# Mutating a minibinder against a CheY-like chemotaxis protein

The target is a CheY-like chemotaxis protein from Spirosoma oryzae.

Target sequence: MPFSPTILLVEANHGLAQTVVQTARRSFGNAIWHTAASLDEAIDCVEKNDRYRLLLVDQKVITGDSSTPPIESFVRHPSLIHTPVLLLSSQLDAARTKWAYEIGFSACHIKPTTTETWDTLLHQMHLYWFTINLVPPTRFRPTPSTTQTT

Starting minibinder sequence: SELREVVERAVERIPDPEVRESMRAHLEVVFSIPPDPDKREILRRAFGSLLFDLLMYARSDDPEVREVAKEAAEAVAEYLRELAQ

Modelled complex:
């Protein structure tokens, strides 16, 4: 029974969220996309669904709606323990990026400004997170399981 | 460090100046993380994110960018394998 992966996009701009999801259909195929316009909506999403395969989180959602460190609790939510959570930001600075890695974001990317550059980034995200990347598929002593860890 | 020099050479070959500046900023962040034992998970995330970008440029249509990015990606991947042990 094939299982379509589900992806959560946390983006306050509804028009942009729709554009990103439409653009992603080329690389992500039949993946199911959920969108949340705020951190509160995103929390509701992950409390209802513990099988998200990938999360894309716009930095503005963090700074706009967060009054305290609920973002750290969100990134470390038990439903996301095996899920890559990616930060998208219009600019990267050293302190913010270092902080993002410290609280548990899996990667930080510069947010594209055109549909073409979005398509390129989304294609690379699919290759990297859904395909065997540079880690060899040899009989290596696995420390974590790709399907479950605690 | 020699790893940083290899990566810097790849970043400096990126032809789009906006992308090049973004990669320089990312490079600064990644290499600012101290290689302390209690930073191993943060290091894996940061260098994994750098590897992501380098692999994207290793598929460049520009053969000069492609070759330097492949070299840098291999170096970062080797470091990540060492961190995993």
């Amino acid at each position: 029974m094939p299982f379509s992966p589900t992806i959560l996009l946390v983006e306050a701009n509804h028009g942009l969220a729709q554009t990103v999801v439409q653009t992603a259909r080329r690389s992500f195929g039949n993946a199911i996309w959920h969108t949340a316009a705020s951190l509160d909506e995103a929390i509701d999403c992950v409390e209802k669904n513990d099988r998200y395969r990938l999360l894309l989180v716009d930095q503005k959602v963090i700074t706009g709606d967060s009054s305290t460190p609920p973002i750290e609790s969100f990134v470390r939510h038990p439903s996301l323990i095996h899920t890559p959570v990616l930060l998208l930001s219009s600019q990267l600075d050293a302190a913010r990026t270092k902080w993002a890695y410290e609280i548990g974001f899996s990667a930080c990317h510069i947010k594209p400004t055109t549909t073409e550059t979005w398509d390129t980034l989304l294609h690379q995200m699919h290759l990297y997170w859904f395909t065997i990347n540079l880690v060899p598929p040899t009989r290596f002593r696995p420390t974590p399981s790709t399907t479950q860890t605690t | 460090s020699e790893l940083r020099e290899v990566v810097e050479r790849a970043v400096e070959r990126i032809p789009d100046p906006e992308v090049r500046e973004s990669m320089r900023a990312h490079l600064e962040v990644v290499f600012s993380i101290p290689p302390d034992p209690d930073k191993r998970e943060i290091l894996r995330r940061a260098f994994g994110s750098l590897l992501f970008d380098l692999l994207m440029y290793a598929r460049s249509d520009d053969p000069e960018v492609r070759e330097v990015a492949k070299e840098a990606a291999e170096a970062v991947a080797e470091y990540l394998r060492e961190l995993a042990q």

All structures and outcomes here come from a structure prediction model and its scoring of the interface, and none has been confirmed by experiment.

1. What do E18Q and S49T do together? The binder's Glu18, in helix 2, has no lasting target contact. Its Ser49, in helix 3, lies against the target's Tyr101 and Ala107 and hydrogen-bonds to Tyr101 and the Cys108 backbone. The variant ranks far higher and becomes the working design. Gln18 stays out of the interface, Thr49 keeps serine's contacts except the Cys108 bond, and the binder's Arg45 now meets the target's Phe105. Threonine's extra methyl group may improve the fit, but neither mutation can be credited alone.

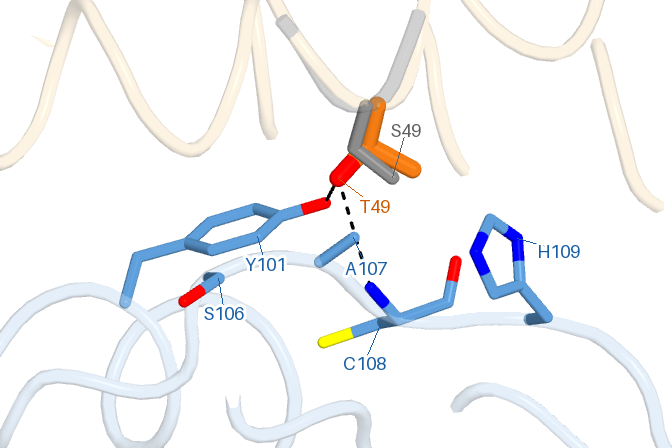
S49T near the target's Tyr101, Ala107 and Cys108, with the old side chain in gray, the new one in orange and target residues in blue. Throughout, dashed lines are the polar contacts of just the one model drawn; only those that persist from model to model count as bonds in the text.

2. How does the design respond to G48L with K70P? The backbone of Gly48, in helix 3, hydrogen-bonds to the target's Tyr128, while Lys70, in helix 4, has no regular partner on the target. The pair is predicted to be severely damaging and is dropped. The model cannot place this binder reliably. Leucine may crowd Tyr128, proline may disrupt helix 4, or both.

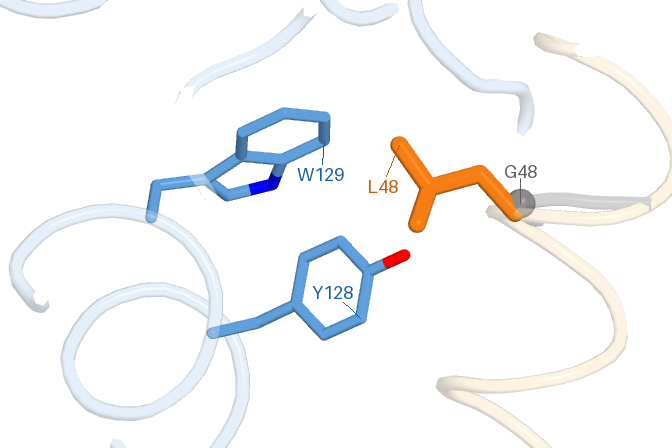
G48L beside the target's Tyr128 and Trp129, with the variant overlaid on the earlier design's pose.

3. What happens with F52M? Phe52, in helix 3, nestles among the target's His109, Leu121, Gln124, Met125 and Tyr128, and its backbone hydrogen-bonds to Gln124. This variant is far inferior by the score, so Phe52 stays. No dependable binding arrangement emerges. Methionine is hydrophobic too, but its flexible chain probably cannot fill the pocket as a flat, rigid ring does.

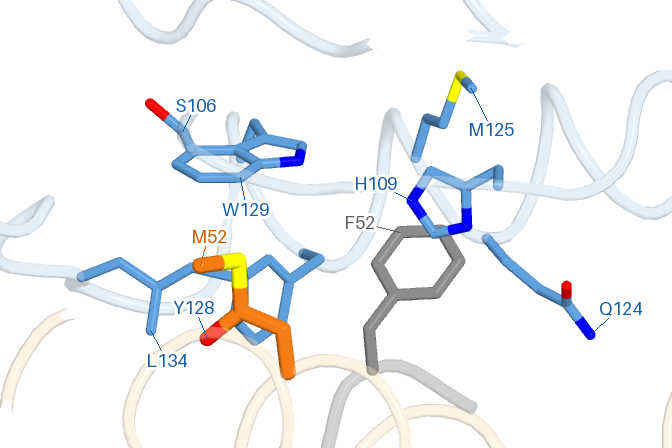
F52M among the target's His109, Gln124, Met125 and Tyr128.

4. What is the effect of L51K? Leu51, in helix 3, rests against the target's Tyr128. The variant ranks lower and is set aside. Lys51 still reaches Tyr128, though the binder shifts its position. A charged, flexible side chain is plausibly a poorer partner for that ring than leucine.

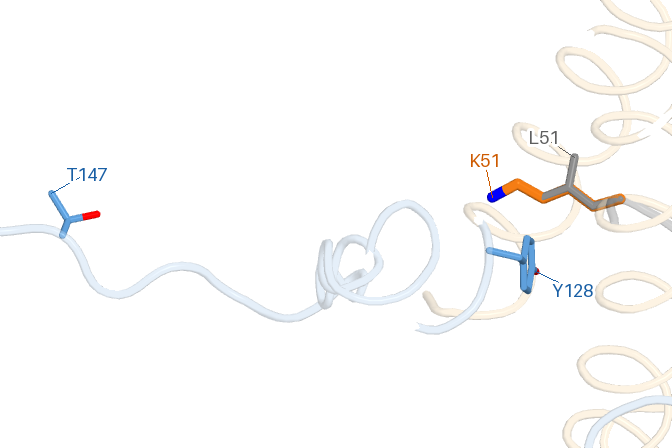
L51K with the target's Tyr128 and Thr147.

5. How do E41K and G48R fare as a pair? Both lie in helix 3, where Glu41 makes no consistent target contact and the Gly48 backbone bonds to the target's Tyr128. The result is expected to be a much weaker binder and is not kept. Its placement is uncertain. Like leucine, arginine may be too bulky where glycine allows a close approach, although the charge reversal at position 41 could also contribute.

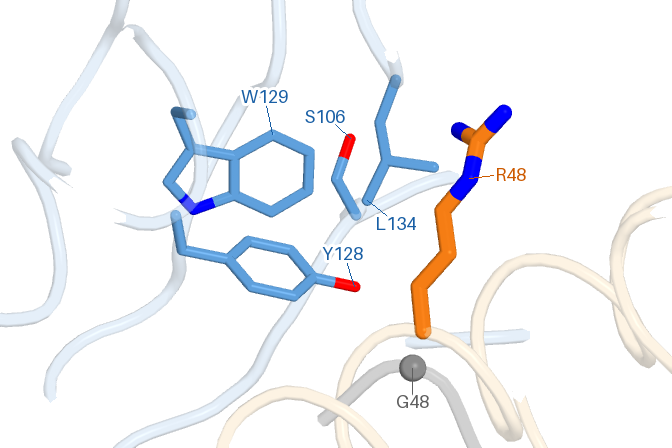
G48R near the target's Ser106, Tyr128, Trp129 and Leu134.

6. What comes of combining F52R with A84Y? Phe52 occupies the pocket lined by the target's Leu121, Met125 and Tyr128, whereas Ala84, in helix 4, has no stable contact with the target. The variant ranks far lower, leaving the working design unchanged. The modelled complex is too uncertain to read. Burying a charge in a largely hydrophobic pocket is a likely cost, but its effect is not separated from that of A84Y.

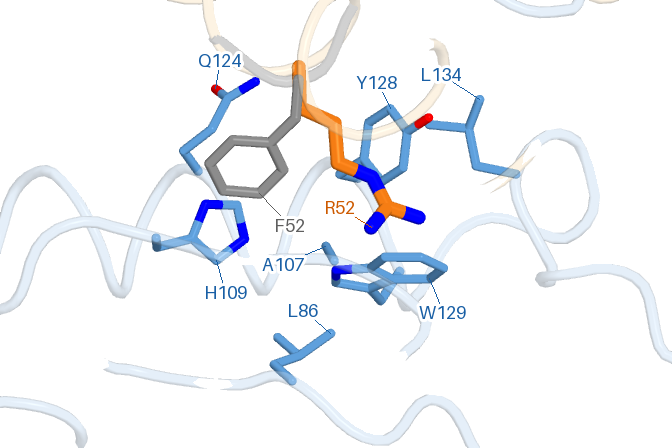
F52R near the target's His109, Gln124 and Tyr128, with the variant superimposed on the earlier design's pose.

7. Where do E41F and F52Y leave the design? Glu41 does not regularly touch the target, while the Phe52 ring sits between the target's His109 and the helix bearing Met125. Together the mutations are predicted to be highly damaging, and neither is retained. The binder finds no reliable position. The pocket may not accommodate tyrosine's hydroxyl, though the new ring at position 41 could share the blame.

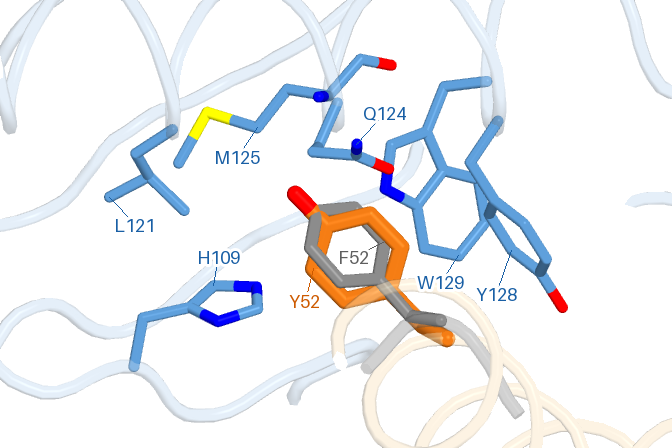
F52Y among the target's His109, Leu121, Met125 and Tyr128.

8. What about F52Q? This replaces the ring that contacts the target's Leu121, Met125 and Tyr128 with a polar amide. By the score it is far inferior, and it is discarded. There is no trustworthy structure to inspect, but glutamine presumably offers too little nonpolar surface and is costly to remove from water.

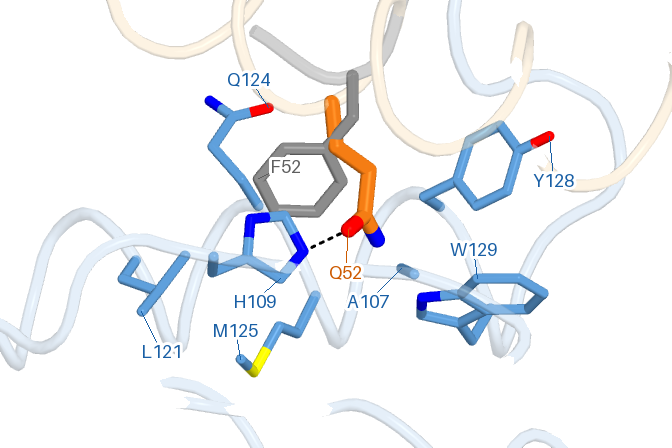
F52Q with the target's His109, Leu121, Gln124, Met125 and Tyr128.

9. How does F52V compare? A small, branched hydrophobic residue takes over from the ring that spans the target's pocket from His109 to Leu121 and Tyr128. The variant ranks lower, and phenylalanine remains. Val52 touches His109, Gln124, Met125 and Tyr128 but loses Leu121 and the backbone bond to Gln124. The binder also moves: its Ala25, His26 and Asp53 gain contacts with the target's Asp93, Thr97 and His109, respectively, while its Ile42 leaves Tyr101 and Glu102 and its Arg45 loses the bond to the Tyr101 backbone. Valine seems to suit the pocket chemically while underfilling it.

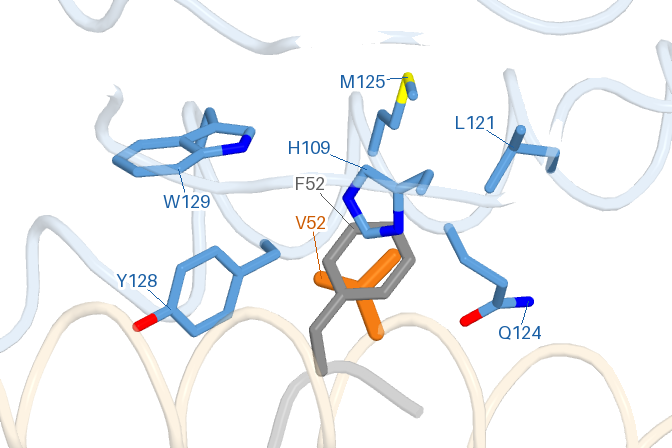
F52V among the target's His109, Leu121, Gln124, Met125 and Tyr128.

10. What does L51I change? Leu51, which leans on the target's Tyr128, is exchanged for its isomer. The mutation is predicted to be very damaging and is left behind. With the binder's position unresolved, contacts cannot explain why it costs more than lysine. Isoleucine branches next to the backbone, which may fit this stretch of helix poorly.

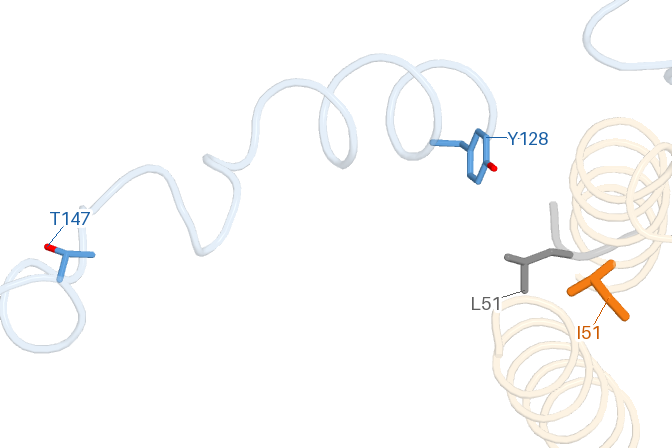
L51I with the target's Tyr128 and Thr147.

11. What follows from S22E? In the working design, Ser22 of helix 2 has no persistent target contact. The mutation is predicted to be advantageous and joins E18Q and S49T in the working design. Glu22 only grazes the target's Ile110, and the binder settles differently. So faint a contact does not explain the gain, though glutamate's greater tendency to form a helix might help.

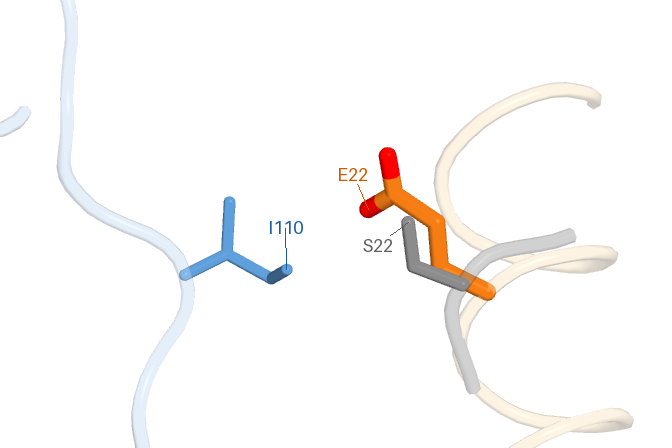
S22E beside the target's Ile110.

12. How do L51V and F52K perform together? Leu51 and Phe52 both contact the target's Tyr128, with Phe52 also reaching Leu121 and Met125. A much weaker binder is expected, so both mutations are rejected. The model gives no clear docking arrangement. Valine shares isoleucine's branching and lysine brings a charge to the pocket, so either could be responsible.

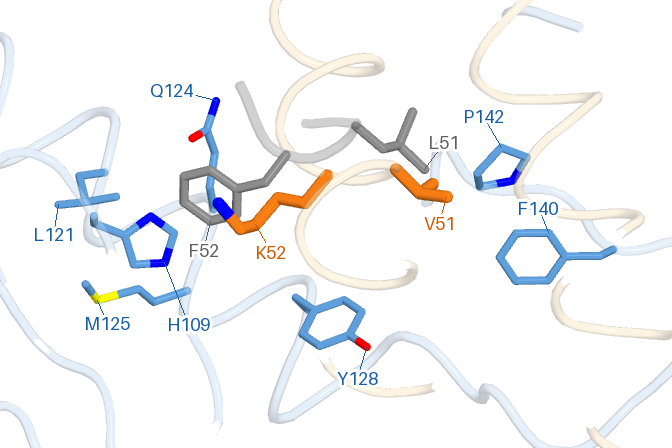
L51V and F52K near the target's His109, Leu121, Met125 and Tyr128.

13. What is the result of T49I with D53Q? In helix 3, Thr49 hydrogen-bonds to the target's Tyr101 and sits against it and Ala107, while Asp53 just brushes the target's His109. The variant ranks far lower and is not carried forward. Its contacts cannot be assigned with confidence. Isoleucine is larger than threonine and lacks the hydroxyl, which may matter, but D53Q cannot be ruled out.

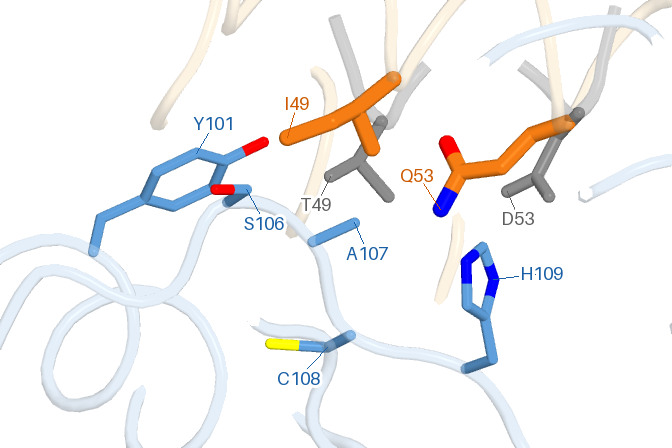
T49I and D53Q with the target's Tyr101, Ala107 and His109.

14. What does F52Y do on its own? It adds only a hydroxyl to the ring held by the target's His109, Leu121, Gln124, Met125 and Tyr128. The score marks it as far inferior, and the working design keeps Phe52. The complex is again poorly defined, so tyrosine does harm without E41F. The pocket probably lacks room or a hydrogen-bonding partner at the ring's tip.

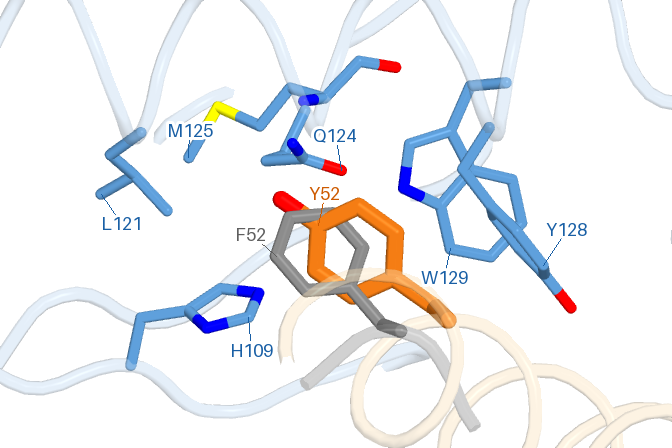
F52Y with the target's His109, Leu121, Gln124, Met125 and Tyr128.

15. How do R45E and R59A affect the design? In helix 3, Arg45 hydrogen-bonds to the backbone of the target's Tyr101 and lies along Tyr101, Gly104 and Phe105. Further down that helix, Arg59 bonds to the target's Gln124 and touches Leu127. The combination is predicted to be strongly damaging, and both arginines stay. No convincing placement is found. Neither new side chain can donate arginine's hydrogen bonds, a plausible cause, though the two losses cannot be weighed separately.

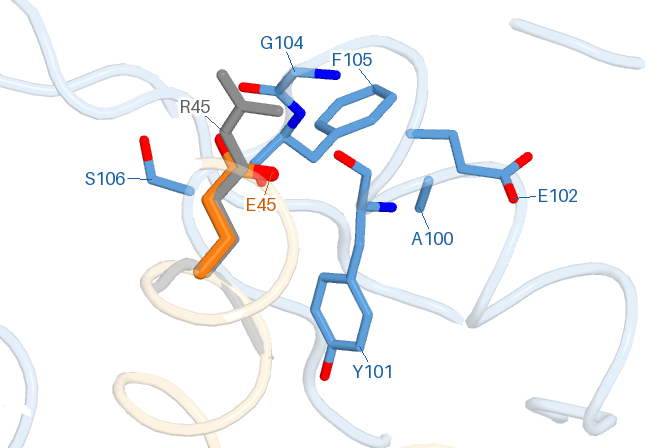
R45E near the target's Tyr101, Gly104 and Phe105, with the variant overlaid on the earlier design's pose.

16. Where does E21Q rank? Glu21, in helix 2, has no sustained contact with the target. The mutation is predicted to be tolerated, ranking about level with the working design, which stays as it is. Gln21 likewise finds no target partner, although the binder shifts. The negative charge here appears to matter little.

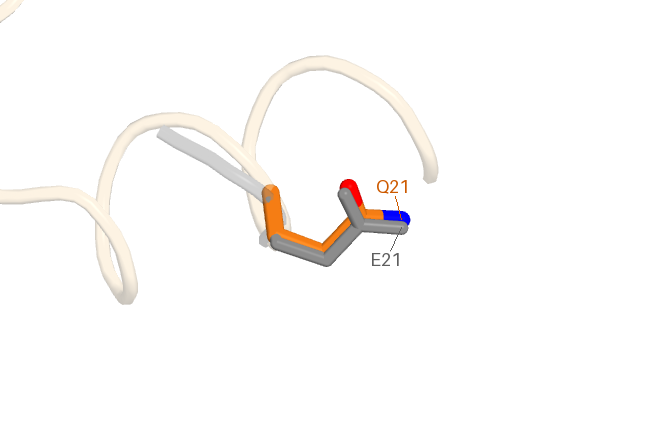
E21Q, with no target residue near enough to be drawn.

17. What happens when M56K is introduced? Met56, in helix 3, lies against the target's Gln124. This variant is expected to be a far weaker binder and is dropped. Lys56 still touches Gln124, but the binder's Phe52 loses its backbone bond to that residue, and its Arg59 parts from the target's Leu127. A charge in place of methionine may unsettle these neighbors, perhaps by repelling Arg59.

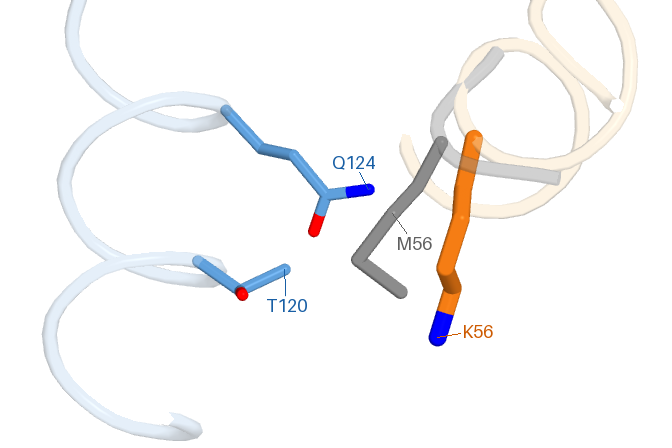
M56K beside the target's Thr120 and Gln124.

18. How does T49Y turn out? Thr49 fits against the target's Ala107 and Tyr101, hydrogen-bonding to the latter. The variant ranks far lower, so threonine is retained. The prediction settles on no credible complex. Tyrosine also carries a hydroxyl, but on a ring that is probably too large for a space that accepts serine and threonine.

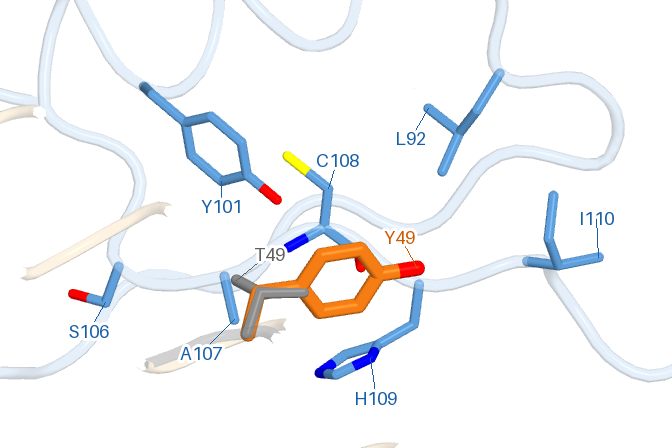
T49Y near the target's Tyr101, Ala107 and Cys108, with the variant superimposed on the earlier design's pose.

19. What does R44L do? Arg44, in helix 3, makes no consistent contact with the target. The variant is far inferior by the score and is not adopted. Leu44 only skims the target's Pro137, and the binder changes position. These contacts do not account for so large a drop; arginine may support the binder's own fold or charge balance.

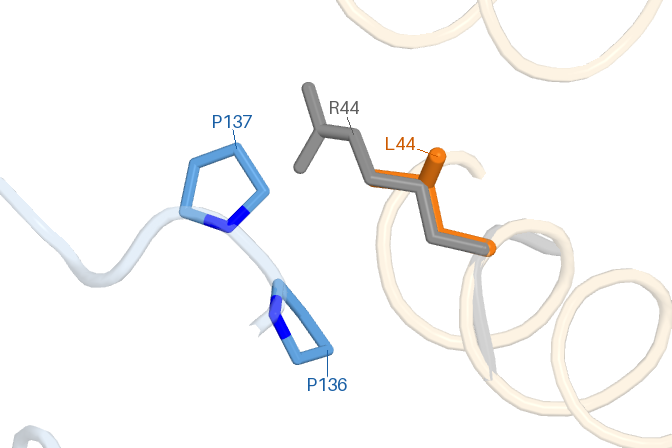
R44L near the target's Pro136 and Pro137.

The best design overall carries E18Q, S22E and S49T, and it ranks far higher than the start, with a confidently predicted interface.

Final sequence: SELREVVERAVERIPDPQVREEMRAHLEVVFSIPPDPDKREILRRAFGTLLFDLLMYARSDDPEVREVAKEAAEAVAEYLRELAQ

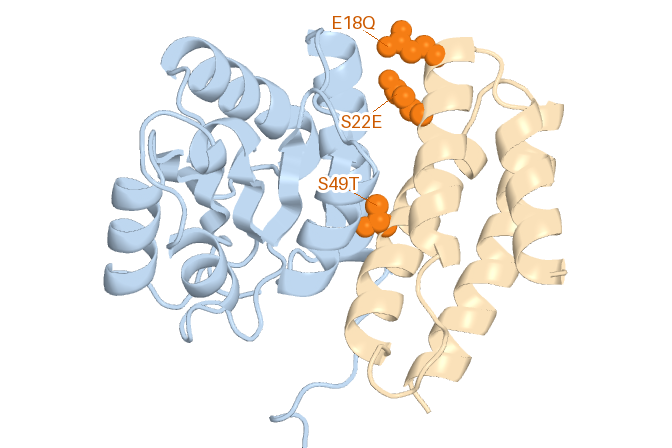
The whole final complex, with the target in pale blue, the binder in pale orange and the side chains that differ from the start as orange spheres.

The predictions favor a binder that lays helix 3 across the target's Tyr101, Gln124 and Tyr128. The clearest preference is for phenylalanine at binder position 52, in the pocket formed by the target's His109, Leu121, Gln124, Met125 and Tyr128. As single mutations, valine ranks lower, and methionine, glutamine and even tyrosine rank far lower. Around Tyr128, the favored binder has Leu51 in preference to lysine or isoleucine, along with Leu55 and a compact Gly48, although larger residues at 48 appear only in paired mutations.

Near the target's Tyr101, the predictions favor a small hydroxyl-bearing residue at binder position 49, threonine in the best design. The binder's His26, Ile42, Arg45 and Ala46 also engage that tyrosine, while its Val29 covers the target's Ala94, Thr97 and Lys98. At the target's Gln124, uncharged Met56 is much preferred to lysine, and the binder's Arg59 adds a hydrogen bond.

The changes to avoid are added charge at binder positions 51, 52 and 56, bulk at 49 and probably 48, and the joint loss of Arg45 and Arg59. Positions with little direct contact deserve attention too, since the predictions favor glutamate over serine at 22 and arginine over leucine at 44.